The target was an autoinducer binding domain-containing protein from Streptomyces.

Target sequence: MAAPHSTPDLLDAAVQVRRAARDAARARTGFRHVLTALSRVLEYDHASLTRWDPAHRRHTTLAGTYPEHATAYIENRLHHDPVFAVLHHPARGGLWLTDVPAPLLAASPGFTDVLRPLGIAGGVAQCLFTAEGRYAGMLNLSTRRPRRAPDAARAALTLLTESLAAPEAPPDGPPPDPRTPPAAPAPE

Starting minibinder sequence: SELERMERLLREFRETFRRLVRRFRRGNFFDPAAFRAFRRTLRILRRYLDRLERAVARARRRRR

All structures and outcomes here were computed, with each verdict resting on how a predicted interface scored and none on an experiment.

## Step 1: R46E

The substitution R46E, in the binder's second helix, weakened predicted binding. The arginine had formed a salt bridge with target E162, lain against that residue and L159, and hydrogen-bonded to the target backbone at T158 and L159. The variant could not be placed with confidence, plausibly because glutamate cannot donate those hydrogen bonds and would bring a negative charge up to E162. The starting design remained the incumbent.

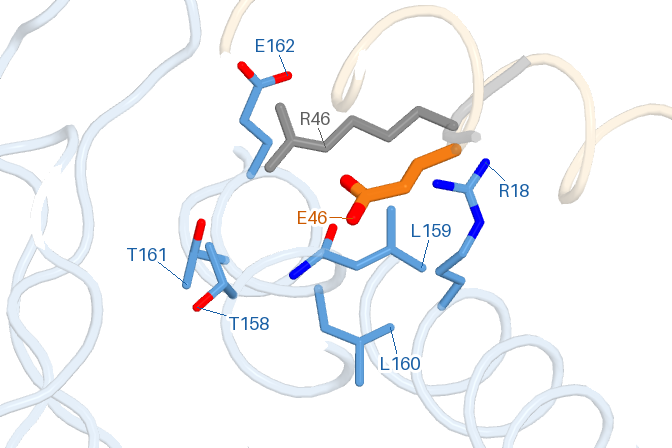
R46E laid onto the earlier pose, with the old side chain gray, the new one orange and target residues including T158, L159 and E162 blue. The close-ups each come from a single predicted structure, whose polar contacts are dashed; a bond that most other predictions lack is treated as absent in the text.

## Step 2: F24V

With F24V, in the first helix, the design outperformed the incumbent in silico by a wide margin. Phenylalanine had rested on target R154, whereas valine touched both R154 and A155. Elsewhere, binder F17 gained a contact with target L159, and binder R14 lost its contact with target T7. The smaller side chain may have let the helices settle together more snugly. This variant became the incumbent.

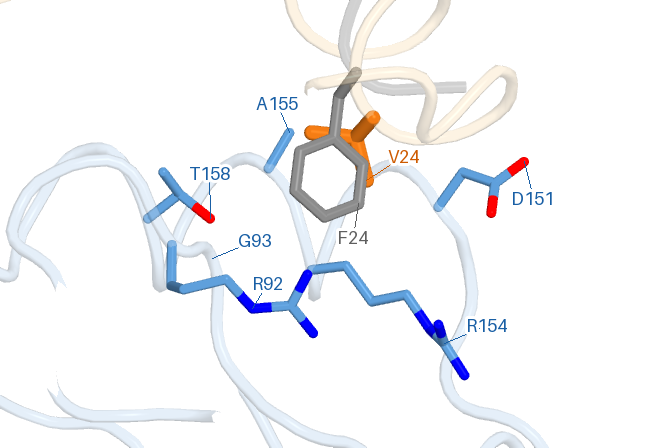
F24V beside target D151, R154, A155 and T158.

## Step 3: L42Y

L42Y, in the second helix, was expected to reduce affinity greatly. Leucine had packed against target T158 and L159, and with tyrosine no reliable complex emerged. A long, rigid ring with a polar tip probably did not fit a space suited to a compact aliphatic group. Leucine was kept.

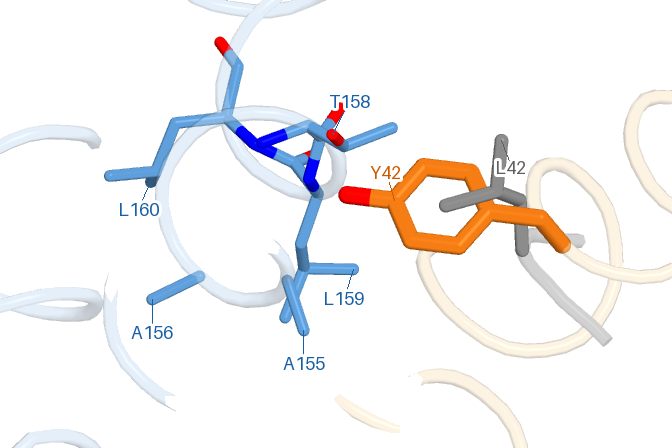
L42Y superimposed on the earlier pose, near target A155, T158 and L159.

## Step 4: R46V/E53W

The second-helix pair R46V/E53W was far inferior by the score and was dropped. In the incumbent, binder R46 had added a hydrogen bond with target T161 to its earlier contacts, while binder E53 touched target V15 and formed salt bridges with target R18 and R22. Neither replacement could reproduce those charge pairs, and the binding mode became uncertain. The damage could not be apportioned between the two.

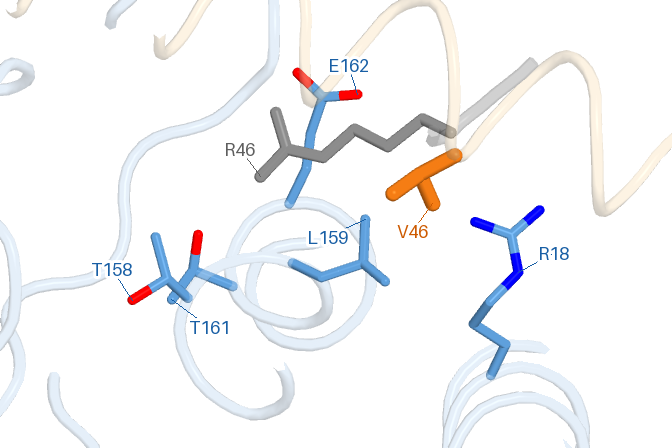
R46V laid onto the earlier pose, among target T158, L159, T161 and E162.

## Step 5: F13V

Predicted binding was much weaker after F13V in the first helix. The phenylalanine had spanned target L11 and L159, which lie on separate helices. Valine, although hydrophobic, was presumably too short to bridge them, and the variant found no dependable position on the target. F13 stayed.

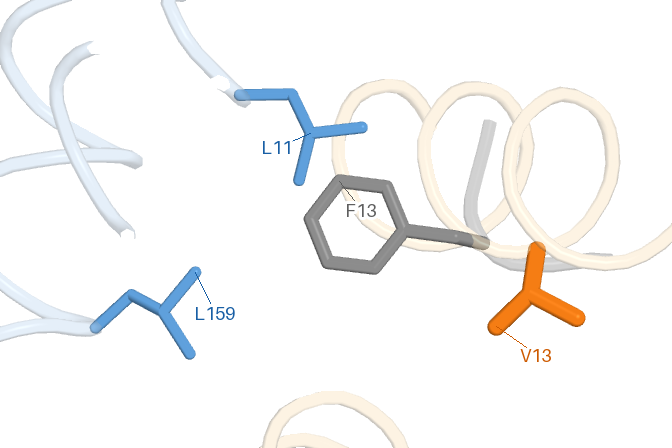
F13V overlaid on the earlier pose, with target L11 and L159.

## Step 6: L42Y/L49Q

Combining L42Y/L49Q in the second helix gave a design that underperformed badly in silico. Binder L49 had lain against target R18 and L159, so both substitutions put polar groups where leucines had covered L159. No trustworthy complex was predicted, and neither change was kept. Since L42Y had been very damaging alone, the effect of the glutamine remained unknown.

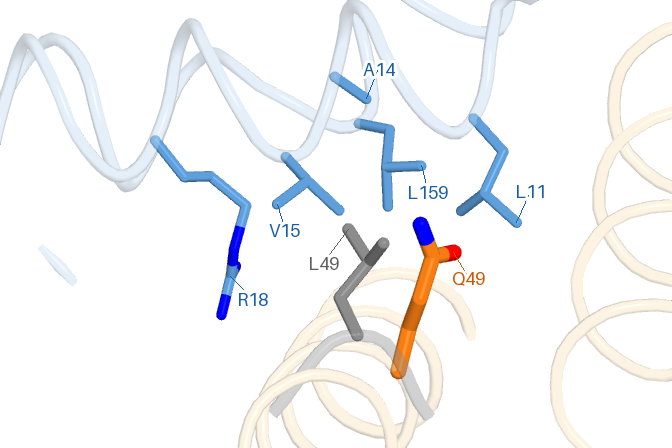
L49Q on the earlier pose, near target L11, V15, R18 and L159.

## Step 7: L42Y/R46Y

The double substitution L42Y/R46Y was expected to reduce affinity sharply. These binder positions, about one helical turn apart, had both engaged target T158 and L159. Two aromatic rings may have crowded that patch, but the modelled placement was too uncertain to show this, and L42Y could have accounted for the loss by itself. The incumbent stood.

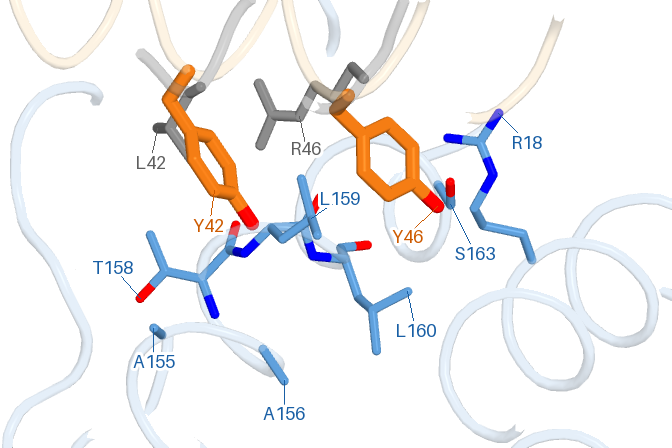
L42Y/R46Y laid onto the earlier pose, facing target R18, T158 and L159.

## Step 8: F13L/F35W/R46Y

F13L/F35W/R46Y, spread over both helices, proved greatly inferior by the score. It shortened the side chain spanning target L11 and L159, enlarged the ring resting on target A91, and removed the arginine paired with target E162. With three sites disturbed and no credible arrangement of the chains to inspect, no single cause could be identified. All three substitutions were discarded.

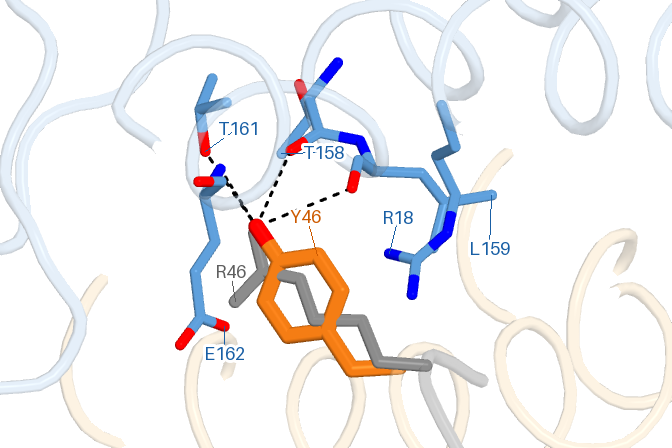
R46Y with target R18, T158, L159, T161 and E162.

## Step 9: L52V

L52V, in the second helix, left predicted binding essentially unchanged. Valine maintained the leucine's contact with target L11, and binder F13, F17 and L49 picked up contacts with target T7, L10 and A14, respectively. The position evidently tolerated a smaller aliphatic group, although the additional contacts brought no net benefit. The incumbent retained L52.

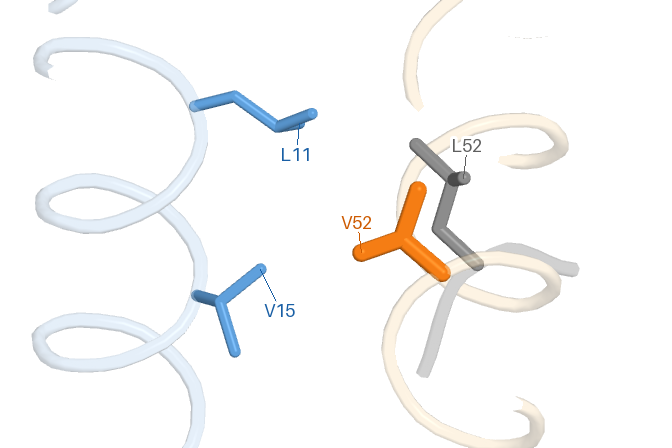
L52V next to target L11 and V15.

## Step 10: D50L/E53L

The design carrying D50L/E53L in the second helix underperformed severely in silico. Binder D50 had paired with target R18, and binder E53 with target R18 and R22. Leucines could offer these arginines no countercharge, which probably explained why the binder no longer docked convincingly. Both acids were retained, though their separate contributions were unresolved.

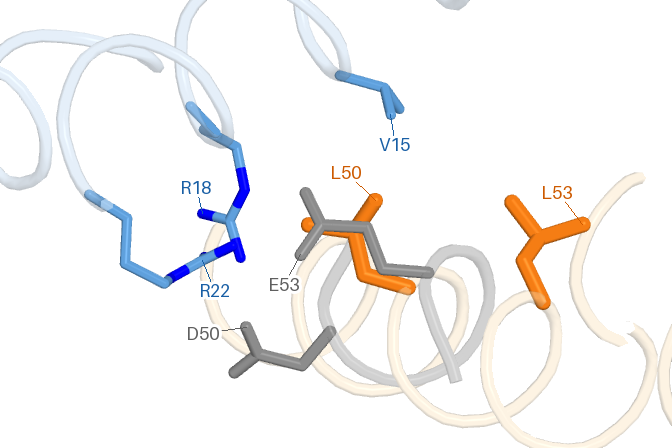
D50L/E53L superimposed on the earlier pose, opposite target V15, R18 and R22.

## Step 11: F38M/R46Q

F38M/R46Q, also in the second helix, was expected to enhance affinity. Methionine only grazed target T158, against which the phenylalanine had packed. Glutamine gave up the salt bridge to target E162 and the hydrogen bonds to T158 and T161, but kept both the packing and the backbone hydrogen bond at target L159, and added a hydrogen bond to target R18. Binder R14, F17 and F29 also gained contacts with target T7, L10 and V86, respectively.

The salt bridge was therefore dispensable in this setting, and a neutral amide may have suited a site flanked by opposite charges. Neither substitution could be credited alone, and both passed into the new incumbent.

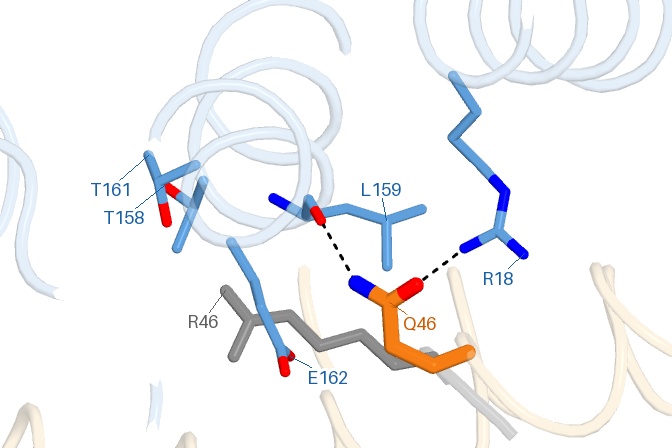
R46Q amid target R18, T158, L159, T161 and E162.

## Step 12: F13N/L20K

Predicted binding became far weaker with the first-helix pair F13N/L20K. Binder F13 had been touching target T7, L11 and L159, and binder L20 had covered target A155. Burying an amide and a charged amine against this largely nonpolar surface would be costly, a likely reason that no well-defined complex was obtained. The pair was rejected.

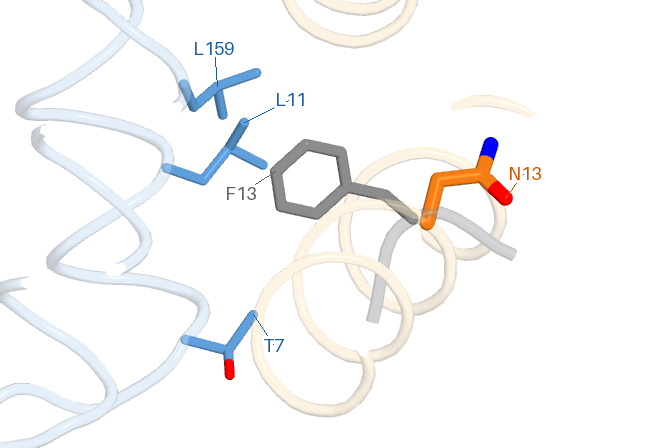
F13N overlaid on the earlier pose, beside target T7, L11 and L159.

## Step 13: V24F/Y48L

V24F/Y48L, with one substitution in each helix, was markedly inferior by the score. The binder adopted a different pose, in which the restored phenylalanine merely brushed target A91, whereas valine had sat on target R154 and A155. Binder L48 reached target T7, although the tyrosine had had no consistent partner. The result agreed with the preference for valine in step 2, but Y48L might also have contributed. Neither was carried forward.

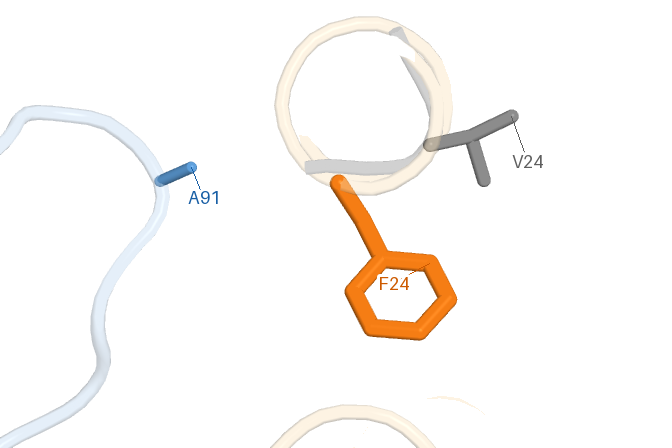
V24F near target A91, with the old binder laid onto the new pose.

## Step 14: R25L

A large reduction in affinity was predicted for R25L in the first helix. The arginine had both lain against target D151 and formed a salt bridge with it. Leucine could not pair with the carboxylate, and the binder's placement became unreliable, suggesting that this charge pair helped to anchor the helix. R25 was preserved.

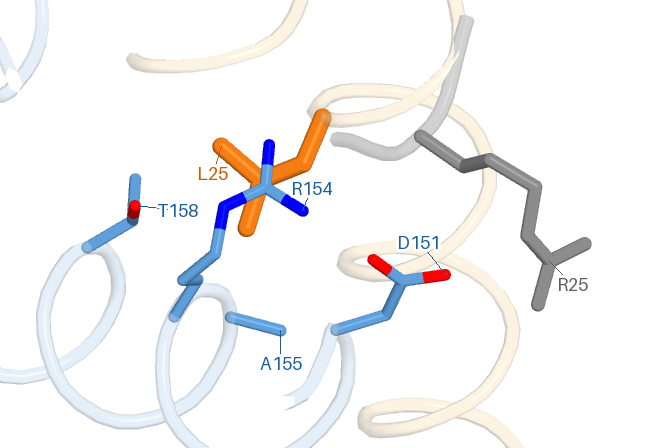
R25L on the earlier pose, with target D151, R154 and A155.

## Step 15: L10T/L52I/V56Q

The triple substitution L10T/L52I/V56Q outperformed the incumbent in silico and replaced it. In the first helix, T10 packed against target L11, which the leucine had only skimmed. In the second, I52 maintained the contact with that same residue, and Q56 lightly touched target V15 and R19, where valine had made no lasting contact. Binder R14 also reached target P8. A closer fit around L11, or a polar group at the rim, could have explained the gain, but no substitution was tested alone.

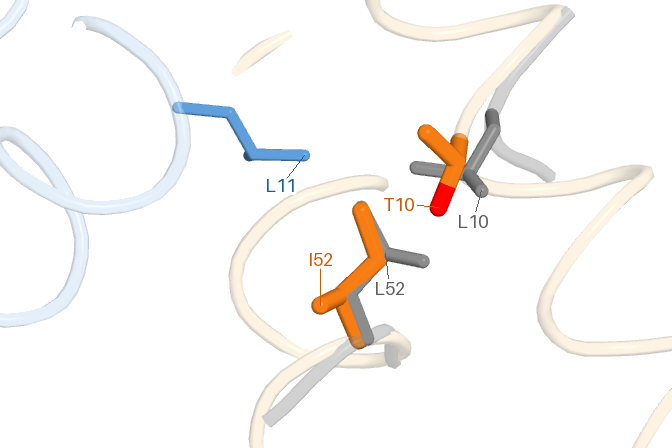
L10T/L52I around target L11.

## Step 16: R14E/F35Y

R14E/F35Y, in the first and second helices respectively, scored about level with the incumbent. Glutamate kept the contact with target T7 but lost that with P8. Tyrosine, like the phenylalanine before it, lay along the target loop at A91, R92 and G93, and it additionally reached target T158. Either both changes mattered little or their effects offset each other. Neither was adopted.

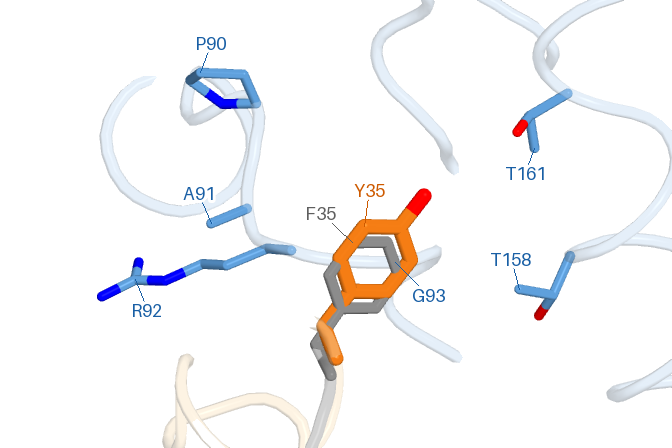
F35Y alongside target A91, R92, G93 and T158.

## Step 17: R14E/R63A

No appreciable change in affinity was expected from R14E/R63A. Binder E14 again touched target T7 without P8, while position 63, at the end of the second helix, had no stable target contact as either residue. Together with the preceding step, this suggested that the charge at binder position 14 mattered little. The incumbent was left as it was.

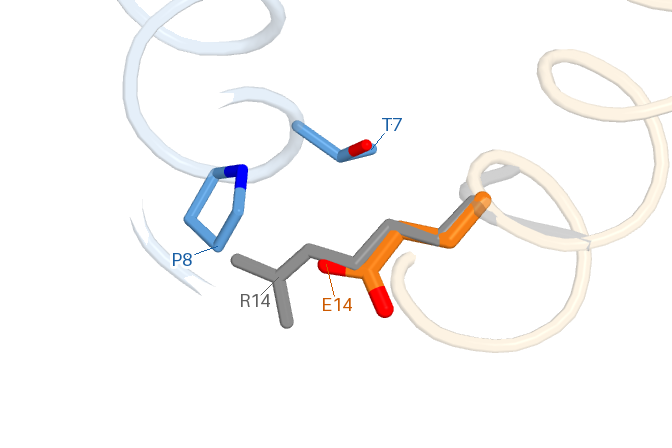
R14E beside target T7 and P8.

## Step 18: Q46N

Q46N, in the second helix, performed on a par with the incumbent in silico. The shorter amide retained the hydrogen bond to target R18 but lost both the packing and the backbone hydrogen bond at target L159. Those interactions were apparently not essential at this position in this design. Glutamine remained.

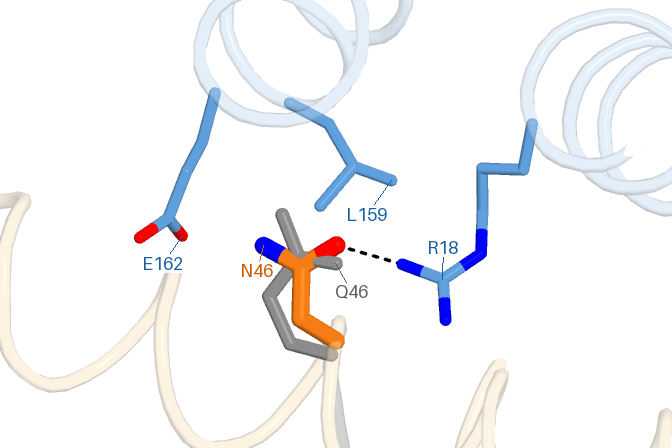
Q46N with target R18, L159 and E162.

## The resulting design

The best design overall was the incumbent from step 15, which carried L10T/F24V/F38M/R46Q/L52I/V56Q. Its interface was modelled with confidence, and its predicted binding was far stronger than that of the starting design.

Final sequence: SELERMERLTREFRETFRRLVRRVRRGNFFDPAAFRAMRRTLRILQRYLDRIERAQARARRRRR

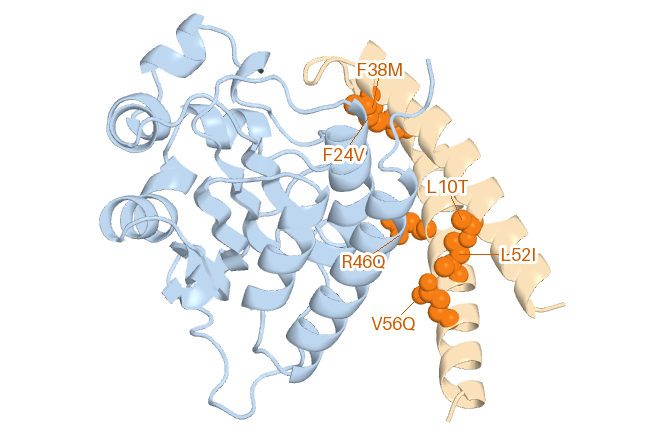
The whole final complex, with the target pale blue, the binder pale orange and the side chains that differ from the start as orange spheres.

## What the predictions favored

The predictions favored a hydrophobic core over target L11 and the helical face from A152 to L159. Single substitutions supported phenylalanine over valine at binder position 13, leucine over tyrosine at 42, and valine over phenylalanine at 24, so the preferred size depended on the site. Binder F17, L20, V21, L45 and L49 completed this core, while F29, F30 and F35 covered the target region from V86 to P101, although none of these was varied alone.

Around the core, the favored designs matched the target's charges, with binder R25 opposite target D151, and binder D50 and E53 facing the target's R18 and R22 patch. Binder position 46 accommodated arginine, glutamine or asparagine, all hydrogen-bond donors. There was also latitude at position 52, where leucine, valine and isoleucine each met target L11, and apparently at 14 and 63.

The changes to avoid, by these predictions, were shrinking binder F13 to valine, placing an aromatic ring at 24 or 42, putting an acid at 46 near target E162, and exchanging binder R25 or the D50 and E53 pair for nonpolar side chains.